Interviewer: What surface does this minibinder cover on its target, the tRNA(adenine(34)) deaminase from Natronomonas?

The target sequence is: MPDFERFDHESHMAEAIDLAREAVDRGDRPFGSVLVVGDEVVMRESNRVLTEDDVRRHPELHLAYRALRELDAETRAEAVMYTSTEPCPMCSGGMRYAGFGRVVYSVGADEVVEFAGGEPATRASEILDCPVVGGVANEAGRAVHESFW

The 75-residue starting binder is: DDFDDDDDFADELFRRAERLIARADEGGAEKLEKLIELFLKKFFNFDDIPSPRERRYRYRMFFAFLDFIEDIFDR

Designer: It covers a mostly helical patch. Target P89, M90, G93, G94, Y97 and I127 form a largely nonpolar surface, extended by a helix bearing L61, A64, Y65 and L68. Charged target residues, including R56, R69, R96 and E126, also belong to the site. The binder lays its second and third helices across it. All structures and outcomes here are computed, not measured, with each substitution's effect inferred from the predicted interface.

Interviewer: What does A64G, in the binder's third helix, do to the starting design?

Designer: The modelled interface is about as good as before. Alanine only grazes target V55, R56 and M90, and glycine stays at the fringe of those residues and target L61. Binder F68 gains a contact with target Y97, without evident benefit. Only improvements are carried forward, so alanine stays.

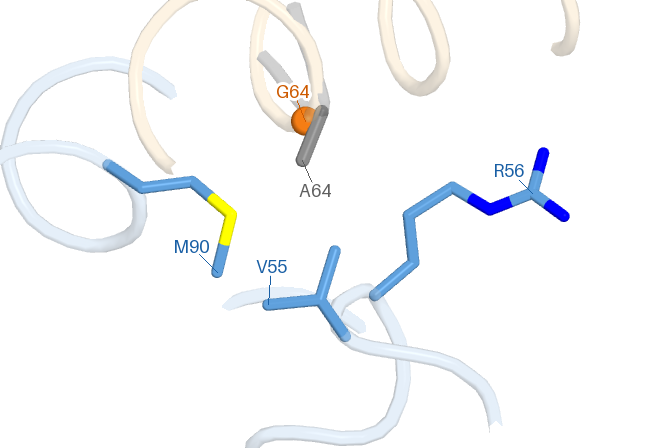
Binder A64G, with the old side chain in gray, the new residue in orange, and target V55, R56 and M90 in blue. In every panel, a dashed line is a polar contact in that particular model; the discussion ignores those that don't recur across predictions.

Interviewer: And F43V, in the second helix?

Designer: It is predicted to improve binding. Phenylalanine rests against target P89, whereas valine meets both P89 and T122. Binder K42 also gains a backbone hydrogen bond to target T122, and binder L38 reaches target R96. The smaller side chain may let this helix settle more closely. F43V is kept, giving the best design so far.

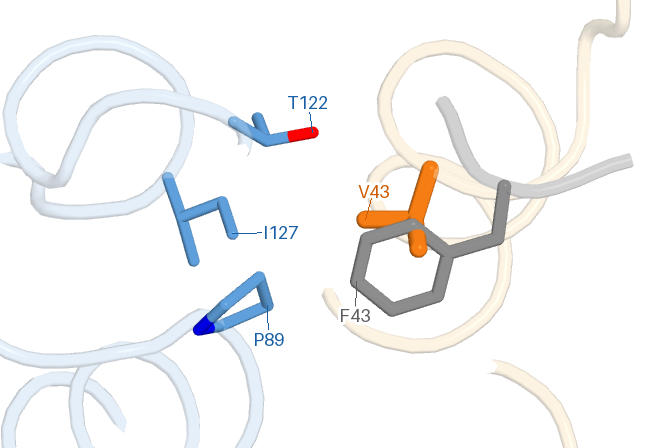
Binder F43V beside target P89, T122 and I127.

Interviewer: What happens when I72V is added in the third helix?

Designer: Predicted binding hardly moves. Valine lies against target Y65 and L68 just as isoleucine does, although binder L38 loses its contact with target R96. A slightly shorter nonpolar side chain seems sufficient here, but offers no advantage, so isoleucine remains.

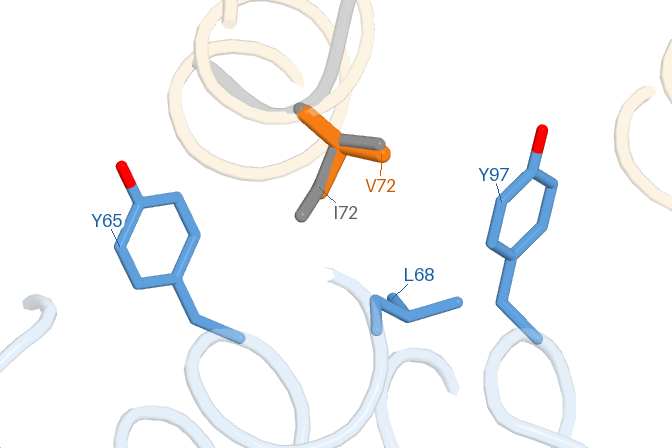
Binder I72V with target Y65, L68 and Y97.

Interviewer: What about I72R at the same position?

Designer: The modelled interface deteriorates. Arginine keeps the contact with target L68 but loses the one with Y65. An aromatic ring and a leucine probably suit a compact, branched hydrocarbon better than a long, flexible side chain with a charged tip. The substitution is dropped.

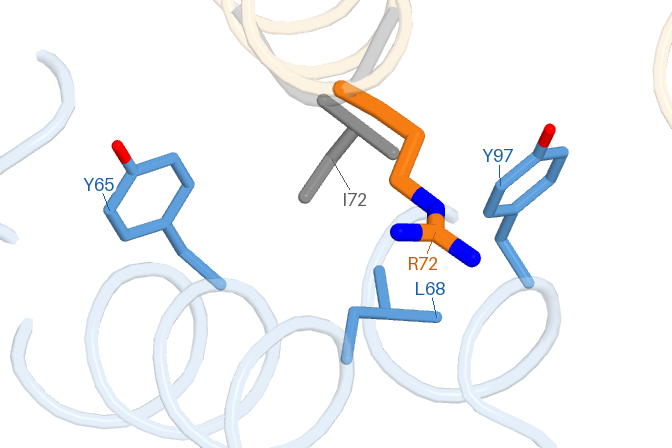
Binder I72R with target Y65, L68 and Y97.

Interviewer: How does L35I fare in the second helix?

Designer: The modelled interface improves. Both isomers sit against target G93, R96 and Y97, and binder L38 loses its contact with R96, so the contacts do not explain the gain. Isoleucine branches nearer the backbone and might fit this surface better. The best design so far now carries L35I/F43V.

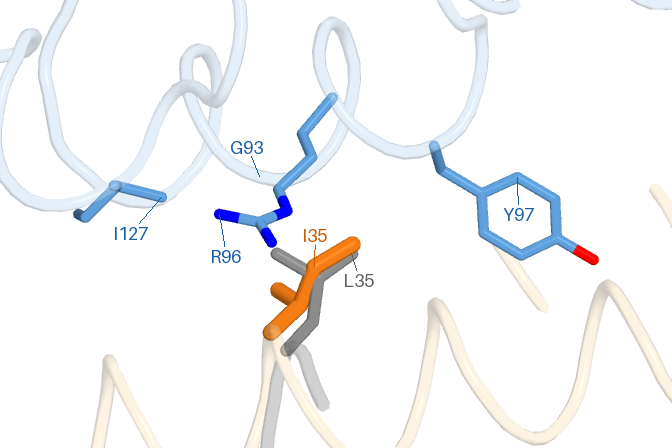
Binder L35I among target G93, R96, Y97 and I127.

Interviewer: What comes of D67M in the third helix?

Designer: There is no appreciable change in predicted binding. Methionine leans on target R56 as aspartate does, and binder A64 picks up a contact with target M90. The negative charge at this position appears dispensable, even beside an arginine. Methionine is not adopted.

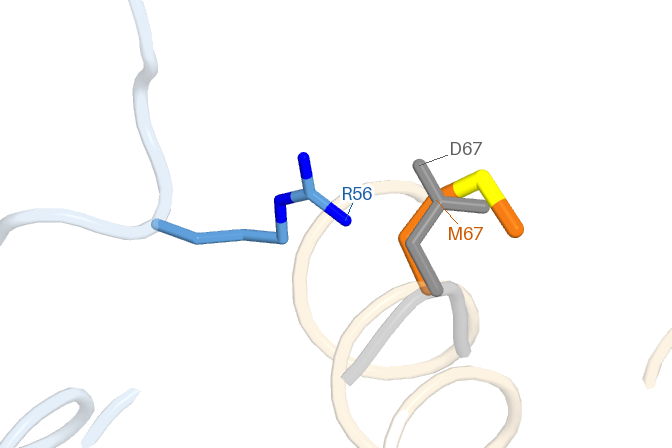
Binder D67M next to target R56.

Interviewer: And M61Q, earlier in that helix?

Designer: This design comes out level with the best so far. Methionine touches target V55, C88 and M90, while the more polar glutamine keeps only M90. The other contacts apparently add little, but with nothing gained, methionine stays.

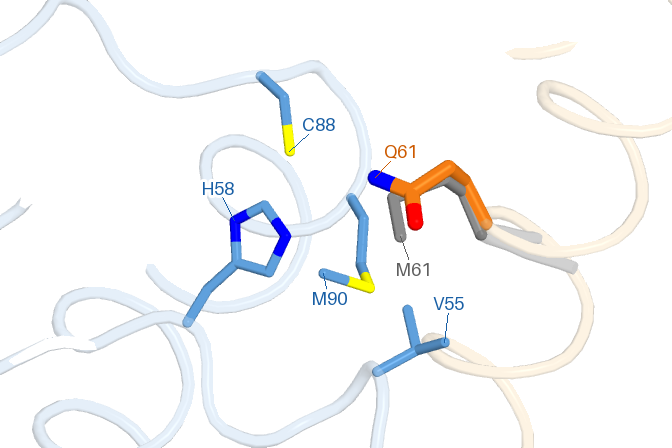
Binder M61Q with target V55, H58, C88 and M90.

Interviewer: K31E reverses a charge in the second helix. What follows?

Designer: The modelled interface holds steady. Lysine lies against target Y97 and hydrogen-bonds to its backbone. Glutamate keeps the packing, loses that bond and forms a salt bridge with target R96, but also approaches the negative target D129. Binder M61 gains a contact with target P89. These gains and costs may cancel, and lysine is retained.

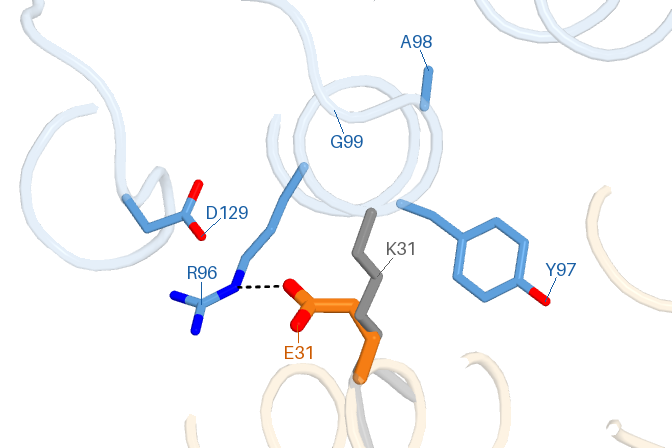
Binder K31E with target R96, Y97, A98, G99 and D129.

Interviewer: What does F39V do in the same helix?

Designer: It is predicted to impair binding. The phenylalanine ring spans target P89, G93 and I127, whereas valine only brushes P89, M90 and G93. Binder L38 also loses target I127, and binder F65 loses target G94. New contacts from binder L32 to target Y97 and binder K42 to target P89 do not compensate, and binder K34 ends up near the similarly charged target R96. Valine is probably too small to fill this space, so phenylalanine stays.

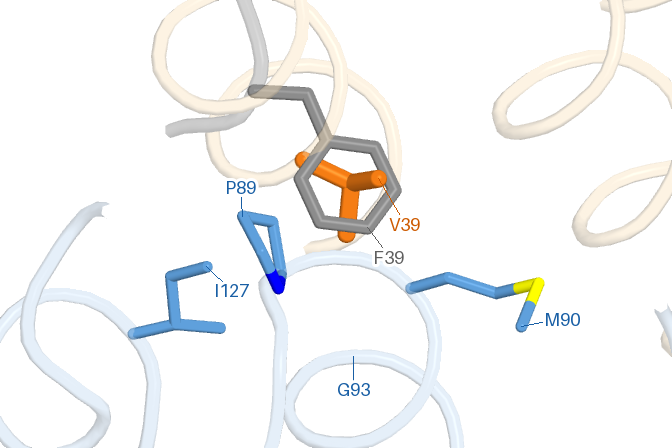
Binder F39V with target P89, M90, G93 and I127.

Interviewer: How does A64G behave now that L35I/F43V is in place?

Designer: Again, predicted binding is essentially unchanged. In this background alanine rests on target V55, while glycine makes only glancing contact with target V55, R56 and M90. The methyl group seems to contribute little in either setting. Glycine is not carried forward.

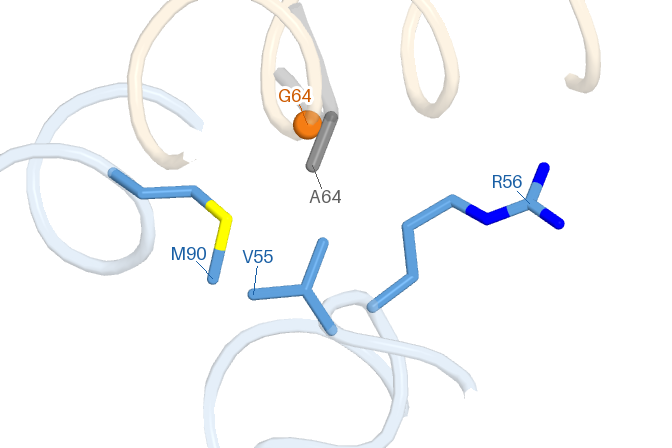
Binder A64G near target V55, R56 and M90.

Interviewer: What about L38I in the second helix?

Designer: It makes no real difference to the modelled interface. Leucine and isoleucine both meet target I127, which suggests that this nonpolar contact accepts either branching pattern. Leucine remains.

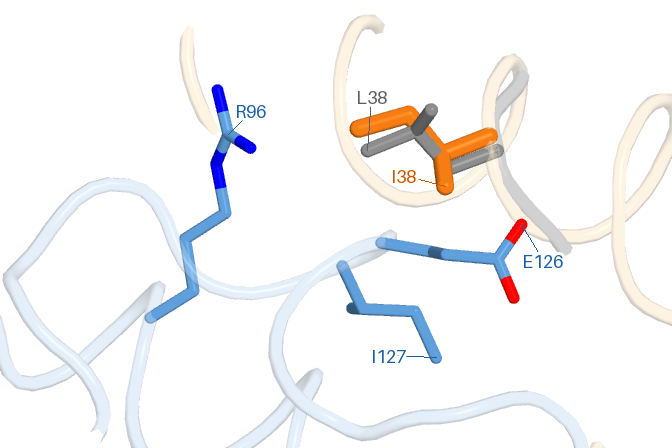
Binder L38I beside target R96, E126 and I127.

Interviewer: And R75D, at the binder's C-terminus?

Designer: The design is predicted to bind about as well as the best so far. Arginine sits near target R69, positive against positive. Aspartate turns that into a salt bridge and adds a hydrogen bond to target Y65. The chemistry looks favorable, but polar contacts at a potentially mobile chain end may be worth little. It is not kept.

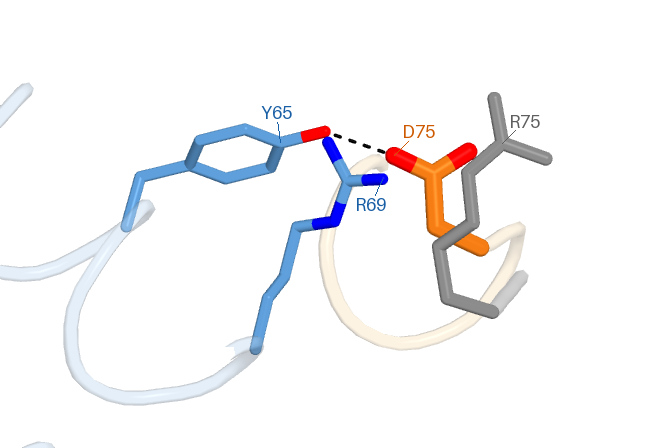
Binder R75D with target Y65 and R69.

Interviewer: What is the effect of E37Y in the second helix?

Designer: The modelled interface is neither better nor worse. Neither glutamate nor tyrosine makes consistent contact with the target, so the ring presumably has nothing to engage. Glutamate stays.

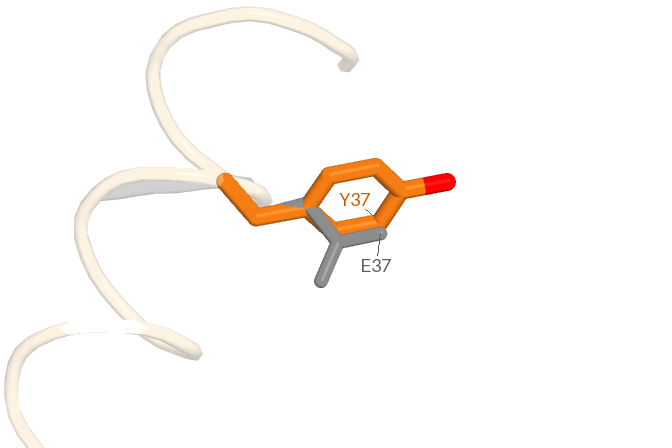
Binder E37Y, with no target residue close enough to be drawn.

Interviewer: How about D71E in the third helix?

Designer: Predicted binding stays where it is. Both acids form a salt bridge with target R56, and the longer glutamate also reaches target Y65. That extra contact brings no evident benefit, so aspartate is retained.

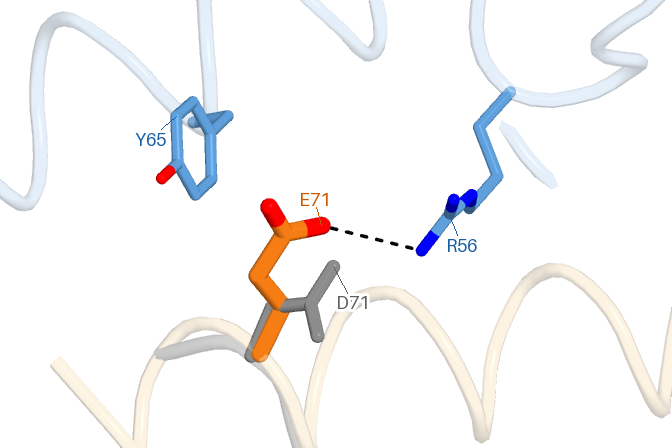
Binder D71E with target R56 and Y65.

Interviewer: What does I69V do in that helix?

Designer: It leaves the modelled interface about equally good. Isoleucine touches target Y97, while valine has no lasting target contact. Binder F68 gains a contact with that tyrosine, which may offset the loss. The best design so far keeps isoleucine.

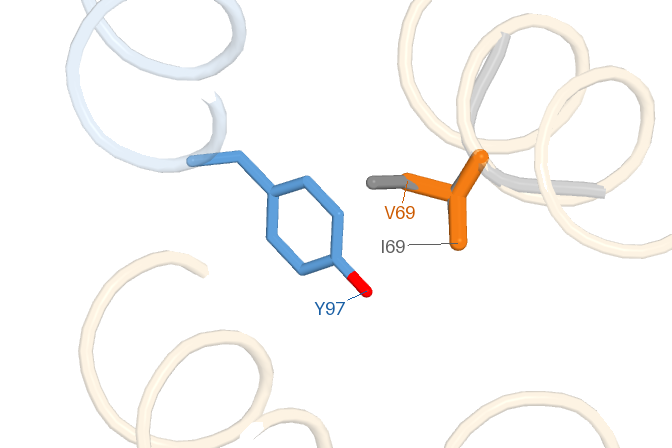
Binder I69V near target Y97.

Interviewer: Returning to binder position 71, what happens with D71A?

Designer: Little changes in predicted binding. Alanine gives up the salt bridge to target R56 and only skims R56 and Y65. Together with D71E, this suggests that the charge pair is not a major support of the interface. Alanine is not adopted.

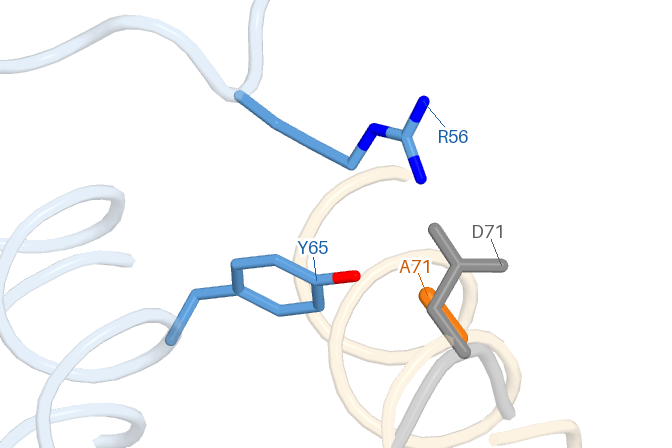
Binder D71A with target R56 and Y65.

Interviewer: And F39Y, back in the second helix?

Designer: The modelled interface is on a par with that of the best design so far. Tyrosine keeps the packing against target P89 and I127, loses it at G93, and hydrogen-bonds to the backbone of target P89 and M90. Binder L32 also meets target Y97. Set beside F39V, this suggests that the ring's bulk matters and the hydroxyl adds no net benefit. Phenylalanine remains.

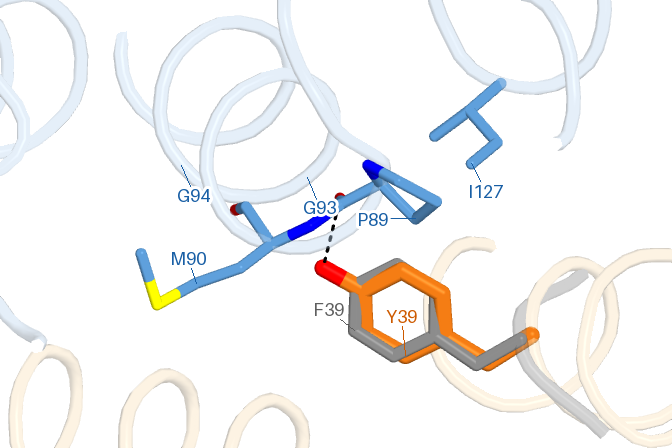
Binder F39Y among target P89, M90, G93, G94 and I127.

Interviewer: What comes of K34Q in the same helix?

Designer: Predicted binding is much the same. Lysine scarcely reaches target R96, whereas neutral glutamine hydrogen-bonds to it. Such a bond may merely replace bonds to water, and the substitution is not kept.

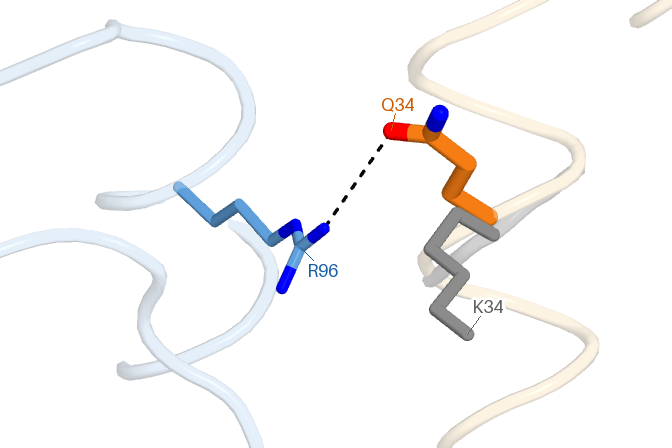
Binder K34Q next to target R96.

Interviewer: Which design is best overall?

Designer: The one carrying L35I/F43V. It is predicted to bind better than the starting design, and its interface is modelled with confidence.

Its sequence is: DDFDDDDDFADELFRRAERLIARADEGGAEKLEKIIELFLKKVFNFDDIPSPRERRYRYRMFFAFLDFIEDIFDR

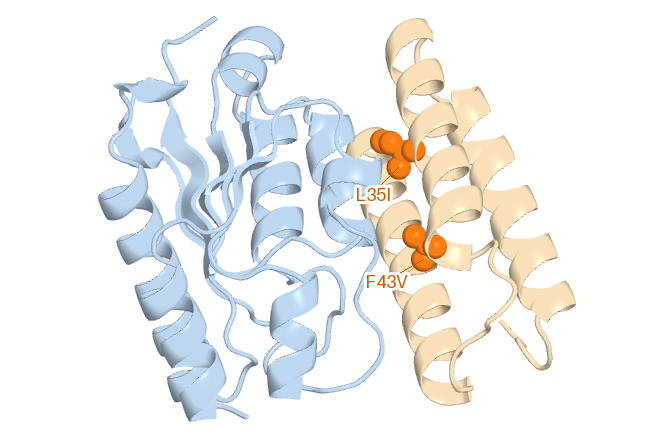
The whole final complex, with the target in pale blue, the binder in pale orange, and the binder's I35 and V43 side chains as orange spheres.

Interviewer: What does this target want from a binder?

Designer: The predictions favor nonpolar side chains sized to their particular spots. On the binder's second helix, that means isoleucine over leucine at 35, against target G93, R96 and Y97. It also means an aromatic ring at 39, across target P89 and I127, and valine over phenylalanine at 43, beside target P89 and T122. The same phenylalanine-to-valine swap thus helps at one position and hurts a helical turn away.

On the third helix, they favor isoleucine or valine at 72, against target Y65 and L68. Binder F65 covers target G93 and G94, and binder F68 meets target L61, A64, Y65, L68 and G94. Both rings look central, though no substitution tests them.

The things to avoid are a small side chain such as valine at binder position 39 and arginine at 72. Changes to salt bridges and hydrogen bonds at binder positions 31, 34, 71 and 75 leave predicted binding about the same, so the predictions favor attending first to the fit at 35, 39, 43 and 72.